# Side-chain swaps in an antibody against a glycine cleavage regulator

A leucine on one of the target's helices stood out in the starting model: both antibody chains packed against it, and charged and polar residues lay close by. The target was the regulatory protein for the glycine cleavage pathway from Gammaproteobacteria, and the binder was an antibody Fv. Every structure and binding verdict here came from prediction, not measurement.

Target sequence: MSKRLPPLNALRVFDAAARHLSFTRAAEELFVTQAAVSHQIKSLEDFLGLKLFRRRNRSLLLTEEGQSYFLDIKEIFSQLTEATRKLQARSAKGGADGEFTTQFCHPVAGAQALQL

Starting binder: VH: QVQLVQSGAEVKKPGASVKVSCKASGYTFKINYIHWVRQAPGQGLEWMGTIVLGKSYTNYAQKFQGRVSMTRDTSTSTVYMELSSLRYEDTAVYYCARDRLLLDYDSDDYEDAKKSYWGQGTLVTVSS VL: QSVLTQPASVSGSPGQSITISCTGTSSDVGRFDGVSWYQQHPGKAPKLMIYEVSKLASGVSSRFSGSKSGNTASLTISGLQAEDEADYYCFSQLGFLDLVFGGGTKLTVL

The predicted pose of the binder on its target:
Amino acid sequence: MSKRLPPLNALRVFDAAARHLSFTRAAEELFVTQAAVSHQIKSLEDFLGLKLFRRRNRSLLLTEEGQSYFLDIKEIFSQLTEATRKLQARSAKGGADGEFTTQFCHPVAGAQALQL
Amino acid sequence: QVQLVQSGAEVKKPGASVKVSCKASGYTFKINYIHWVRQAPGQGLEWMGTIVLGKSYTNYAQKFQGRVSMTRDTSTSTVYMELSSLRYEDTAVYYCARDRLLLDYDSDDYEDAKKSYWGQGTLVTVSS
Amino acid sequence: QSVLTQPASVSGSPGQSITISCTGTSSDVGRFDGVSWYQQHPGKAPKLMIYEVSKLASGVSSRFSGSKSGNTASLTISGLQAEDEADYYCFSQLGFLDLVFGGGTKLTVL
């Protein structure tokens, strides 16, 4: 069985695009062009073999599959952020307190974990 | 028919918690959004958050982050909203609602796309 | 204060037409074609009247109509009747599950 992970940068882009329901606002958040956002979303849709977004008039909407996937991706990224924060908290504190290694440090590092 | 039936009125003291139930009957799609909306006396409607019944996820309005918890019990087809650290301004009627989300109009559920379903409301009074 | 602004009250006489506005403080209302309108009588749960800007909800009279221009949505009630006296709320979204009600408009039928 080959590795089945989707393009990871495309997931980061999808997370922002879905939250804003706007490729332009996602591009602003991620400091990239709207064309780059569009390409990453297309790449993800091609990998999945389905559409995650649709247009209705001037509005960008999630498809039913897009809504389901976004909810899963939000939870996955939350867990990834938490795991990263826990590791960085141990490193910052020297890791001496084995049982209580879940103390939180500054969340800035956790936000950076979304840059897969 | 889809029907949402809420628990009865409650009187609570400041600092307490309240847990309101909303029992769904009829049909429920695998991915459904149940909203909690409150209305203080003489005030407008205020969205508190949404529980997603097809996934293990909730989303809360920023104003209620840290005080609200929404859960479900699939064995009884019931959703719950718990509001903690109650204040006098939390006195309100609390509604659960299954509304058509504005995100996707391509639902194949033709009649239900033109409807919303609201519970009868639960009055929560916070007083000394 | 809501990001969707409605007048606090409007009034009209039986048989007149009235319009209730809902204006976004950003271009979000103009960006989304999902604006809804709810009617609420005292002591009752809200009732969906209009969805997707202009579509009538099930069982709603064609005296109710909705429109949008720029970042302002409008609910129009023609042939005003006593039973139309209620509170009216616009409802929209600012992003995924980032939902908002307008402040509400009390309609009085004189």

Binder residues are marked HC (heavy chain) or LC (light chain) and numbered sequentially along each chain. The starting design served as the first running best.

## 1. HC K55->R and LC G95->N

HC K55->R and LC G95->N on the binder: predicted binding far down vs. the running best. HC K55, in CDR-H2, had hydrogen-bonded to target S68, packed against S68 and L71, and formed a salt bridge with D72. LC G95, in CDR-L3, had only grazed target R19 and L21. Arginine kept the charge, but the mutant could not be placed reliably, and neither swap could be blamed alone.

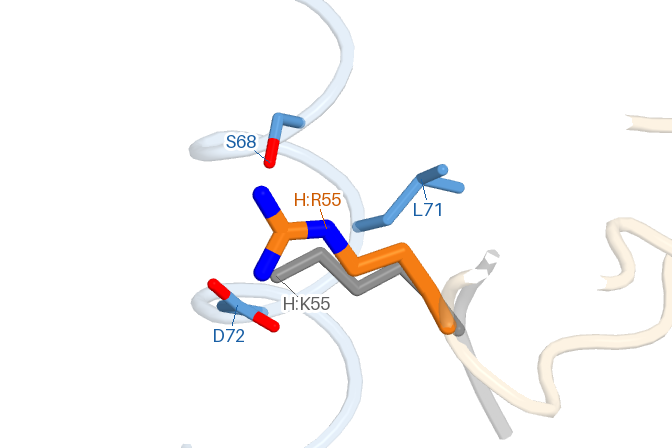
HC K55->R is overlaid on the earlier pose near target S68, L71 and D72, with the old side chain gray, the new one orange and target residues blue. Each close-up shows one of several predicted models, with close polar atoms joined by dashes; only those that persist from model to model count as bonds in the text.

## 2. HC Y105->D

For the HC Y105->D mutant, the predicted strength of binding persisted. In CDR-H3, tyrosine packing against target R56 gave way to an aspartate near the like-charged E64. Elsewhere, LC D33 gained packing with target S59, while HC K55 lost its hydrogen bond to target S68. The ring appeared dispensable, but the swap was not kept.

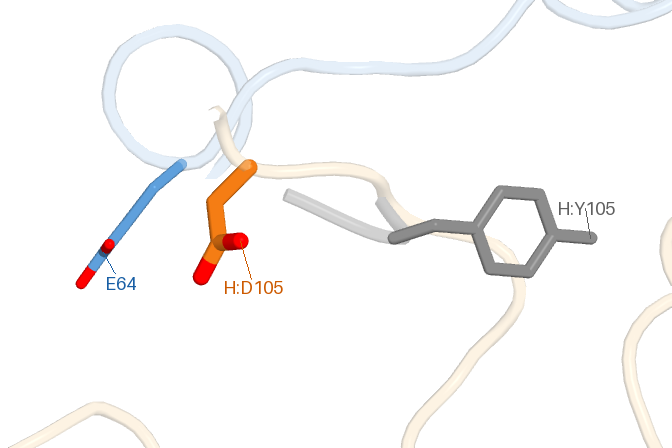
HC Y105->D is shown near target E64, with the old binder overlaid on the new pose.

## 3. HC Y33->F and HC L103->V

Entry for the HC Y33->F and HC L103->V mutant. Computed verdict: impaired binder. Both residues had met target Q67, the CDR-H1 tyrosine through a hydrogen bond and the CDR-H3 leucine through packing. Removing the hydroxyl and shortening the leucine may have loosened that hold, though no dependable pose emerged to check this.

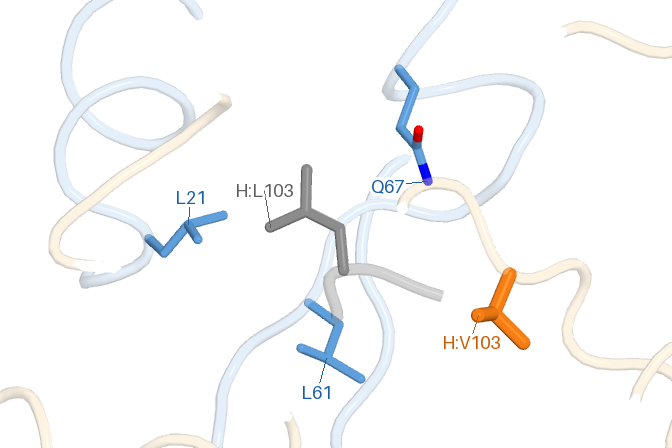
HC L103->V is overlaid on the earlier pose near target L21, L61 and Q67.

## 4. HC Y33->V and LC R31->F

With HC Y33->V and LC R31->F installed, the binder was predicted to be far inferior. Valine could not supply the tyrosine's hydrogen bond to target Q67. LC R31, in CDR-L1, had bonded to the backbone of target H20 and rested against R25 despite their like charges. Phenylalanine removed both charge and donor. Lost hydrogen bonds were a plausible cause, but the mutant's placement was uncertain.

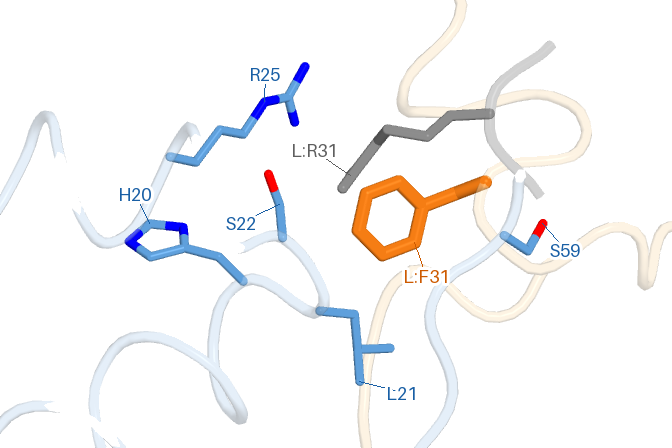
LC R31->F is overlaid on the earlier pose near target H20, L21 and R25.

## 5. LC E52->Y and LC F96->K

The LC E52->Y and LC F96->K mutant was expected to bind far less avidly than the running best. LC E52, in CDR-L2, had formed a salt bridge with target R56. LC F96, in CDR-L3, had nestled against target L62, F70 and L71, with a backbone-to-backbone hydrogen bond to R19. No trustworthy pose resulted. Removing the ion pair or bringing a charge to that hydrophobic patch could each have hurt.

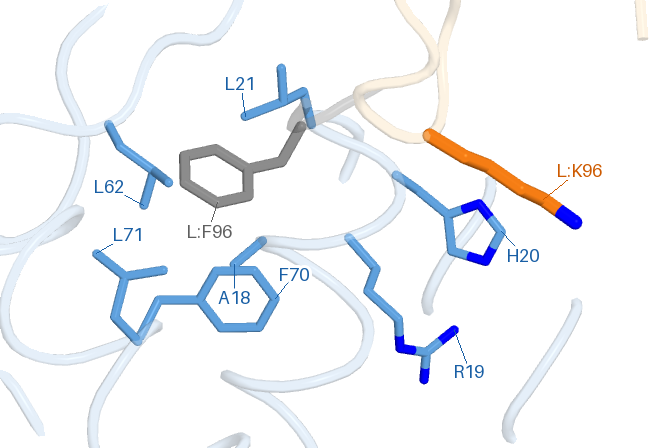
LC F96->K is overlaid on the earlier pose near target R19, L62, F70 and L71.

## 6. LC G95->R and LC F96->N

LC G95->R and LC F96->N on the binder: modelled binding sharply down vs. the running best. A bulky cation replaced the glycine beside target R19, and a small amide replaced the ring on the hydrophobic patch. Without a reliable pose, crowding and lost nonpolar packing remained inferences.

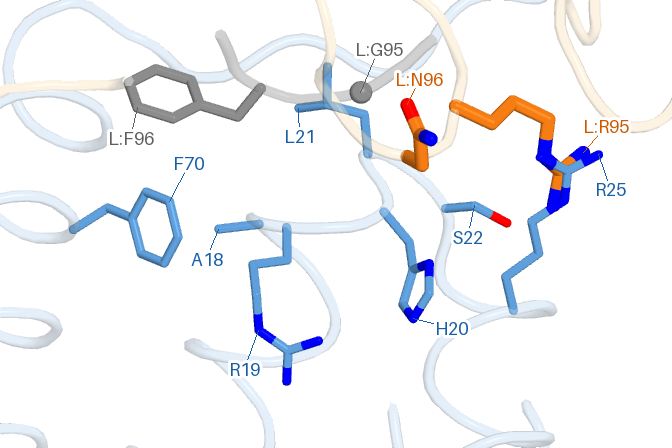
LC G95->R and LC F96->N are overlaid on the earlier pose near target R19, L21 and F70.

## 7. LC G95->T

For the LC G95->T mutant, the predicted strength of binding shrank. Glycine had hardly met target R19 and L21, and the threonine's contacts could not be established. The loop may have needed the room or the backbone angles that glycine allows.

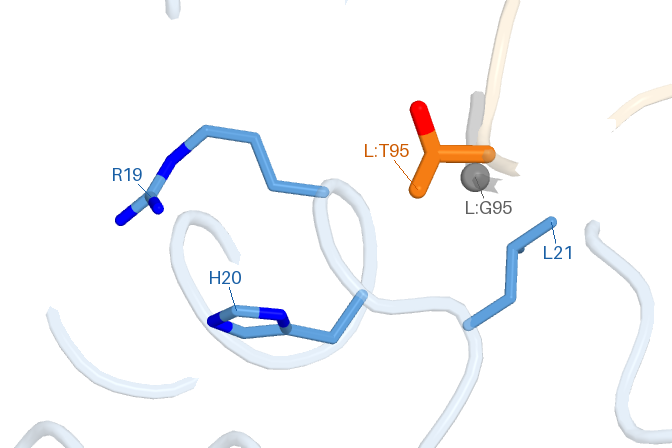
LC G95->T is overlaid on the earlier pose near target R19, H20 and L21.

## 8. HC D99->L and HC D104->I

Entry for the HC D99->L and HC D104->I mutant. Computed verdict: greatly improved binder. In CDR-H3, HC D104 had only skimmed the target, including the acidic E64, whereas isoleucine packed against target L61, L62 and T63. Further packing appeared between HC I31 and target Q67, HC S56 and target E75, and HC L102 and target L61.

A nonpolar side chain probably suited this leucine-rich stretch better than a carboxylate. HC position 99 made no lasting target contact before or after, but might have shaped the loop, so the credit stayed shared. Both swaps were carried forward.

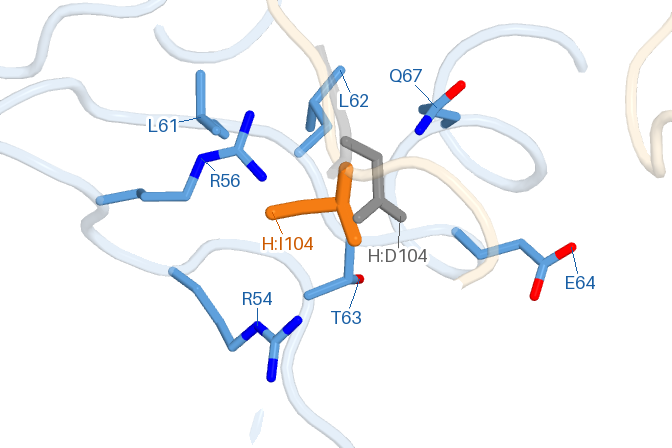
HC D104->I is shown with target L61, L62, T63 and E64.

## 9. HC I31->L and LC F96->M

With HC I31->L and LC F96->M installed, the binder was modelled as far inferior to the new running best. In CDR-H1, the leucine still reached target L71 but lost Q67 and S68. The methionine kept the backbone bond to target R19 and packing with L62 and F70, but no longer packed against R19 or L71. Both swaps preserved hydrophobicity, which suggested that shape mattered too.

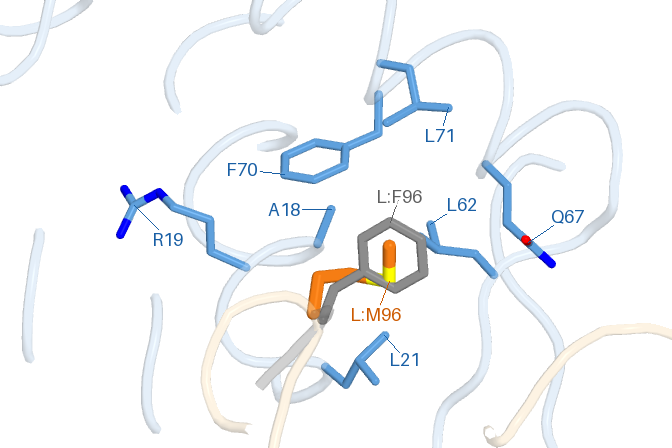
LC F96->M is shown with target R19, L62, F70 and L71.

## 10. HC Y57->F

The HC Y57->F mutant was expected to bind more avidly than the running best. This CDR-H2 ring lay against target L71 and K74 both before and after, so the contacts did not explain the gain. The hydroxyl may have been costly to desolvate. The swap joined the running best.

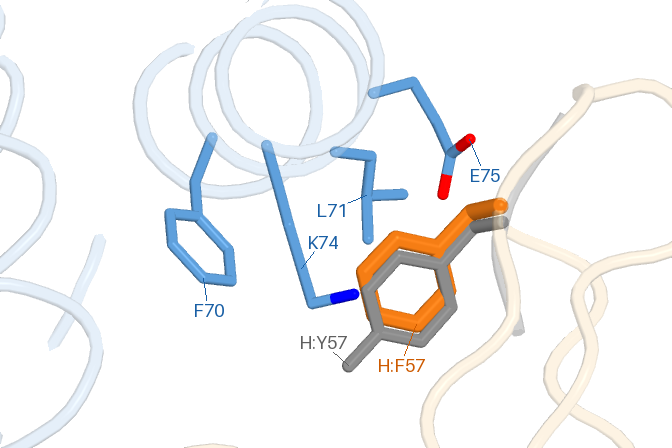
HC Y57->F is shown with target F70, L71, K74 and E75.

## 11. HC L103->P and LC Q93->R

HC L103->P and LC Q93->R on the binder: predicted binding down vs. the running best. HC L103 had brushed target R56, L61 and Q67, while proline brushed only L61. In CDR-L3, arginine just reached target L21, where glutamine had made no stable contact. HC L102 lost its packing with target L61, and HC I104 with target L61 and T63, perhaps because proline reshaped the backbone between them.

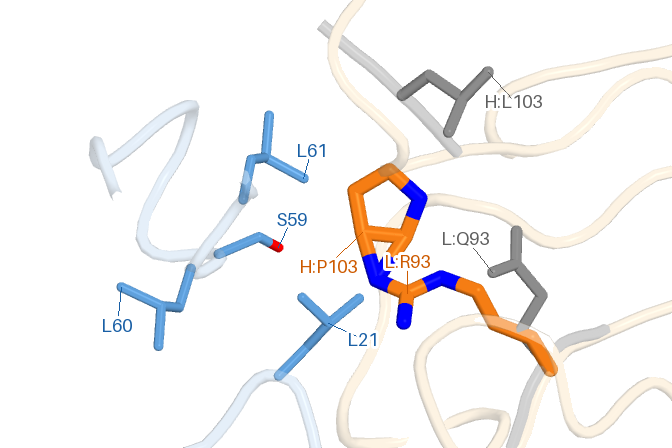
HC L103->P and LC Q93->R are shown near target L21 and L61, with the old binder overlaid on the new pose.

## 12. HC L102->V and LC G30->N

For the HC L102->V and LC G30->N mutant, the computed strength of binding shrank greatly. Valine still met target L61, and LC position 30, in CDR-L1, made no steady contact either way. HC L103 gained packing with target L21, but HC I104 lost target L61 and T63. A shift in CDR-H3 seemed possible, though the glycine swap could also have contributed.

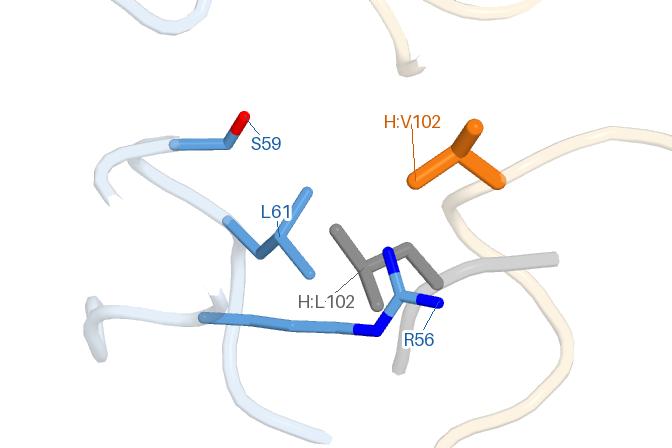
HC L102->V is shown with target R56, S59 and L61.

## 13. HC L102->T and HC L103->I

Entry for the HC L102->T and HC L103->I mutant. Predicted verdict: severely impaired binder. Threonine stayed against target L61. Unlike the loosely engaged leucine, HC I103 packed against target L21 and made a backbone hydrogen bond to Q67. However, HC I104 again lost target L61 and T63, and HC K55 lost packing with target S68. The new contacts apparently did not compensate.

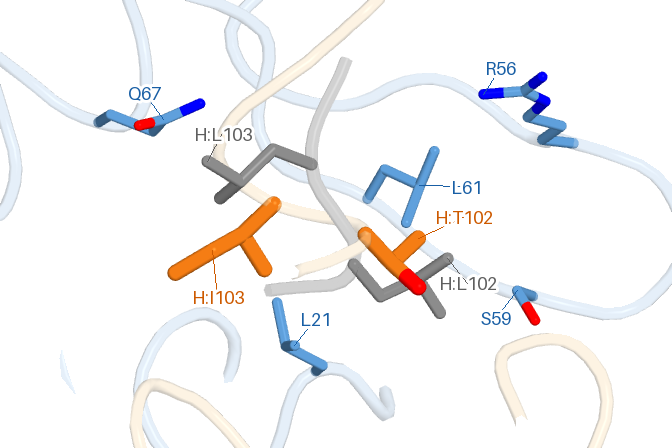
HC L102->T and HC L103->I are shown with target L21, L61 and Q67.

## 14. HC F57->Y and HC L102->F

With HC F57->Y and HC L102->F installed, the binder was predicted to be inferior. The restored tyrosine kept the contacts with target L71 and K74, while HC F102 reached target S59 as well as L61. Undoing the swap from mutant 10 probably contributed, which left the effect of HC F102 unresolved.

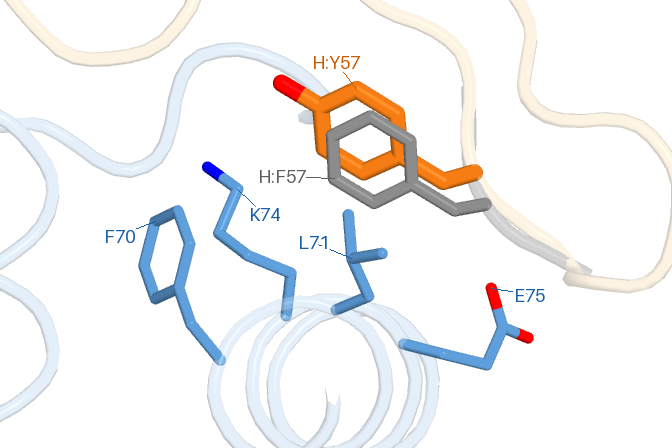
HC F57->Y is shown with target F70, L71, K74 and E75.

## The overall best

Mutant 10, carrying HC D99->L, HC D104->I and HC Y57->F, finished as the best design. It was predicted to bind far better than the start, with moderate confidence in its modelled interface.

Final binder: VH: QVQLVQSGAEVKKPGASVKVSCKASGYTFKINYIHWVRQAPGQGLEWMGTIVLGKSFTNYAQKFQGRVSMTRDTSTSTVYMELSSLRYEDTAVYYCARLRLLLIYDSDDYEDAKKSYWGQGTLVTVSS VL: QSVLTQPASVSGSPGQSITISCTGTSSDVGRFDGVSWYQQHPGKAPKLMIYEVSKLASGVSSRFSGSKSGNTASLTISGLQAEDEADYYCFSQLGFLDLVFGGGTKLTVL

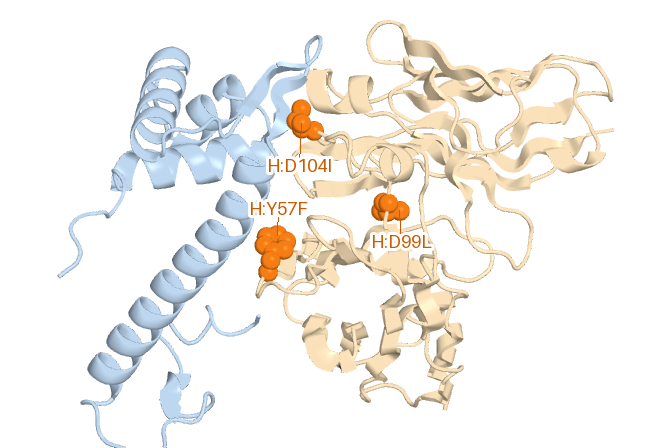
The whole final complex is shown with the target pale blue, the binder pale orange and side chains that differ from the start as orange spheres.

## What this target wanted

The predictions favored well-fitted hydrophobic side chains on the target's helix and the neighboring strand. HC I31 and HC F57 covered target L71, with phenylalanine preferred over tyrosine at HC 57. The aromatic LC F96 lay against target L21, L62, Q67 and F70. The aliphatic HC L102 and HC I104 covered target L61, with the isoleucine also reaching T63. As a pair, nonpolar residues at HC 99 and 104 were much preferred to aspartates.

The favored design also kept polar partners around that core: HC Y33 for target Q67, HC K55 for target S68 and D72, and LC E52 for target R56. None of these was swapped alone, so their individual worth remained uncertain.

The predictions argued against threonine in place of LC G95, and every combination that replaced that glycine, LC F96 or HC L102 also fared worse. They likewise disfavored mutants that pulled HC I104 away from target L61 and T63, even when the swaps looked conservative or added contacts elsewhere.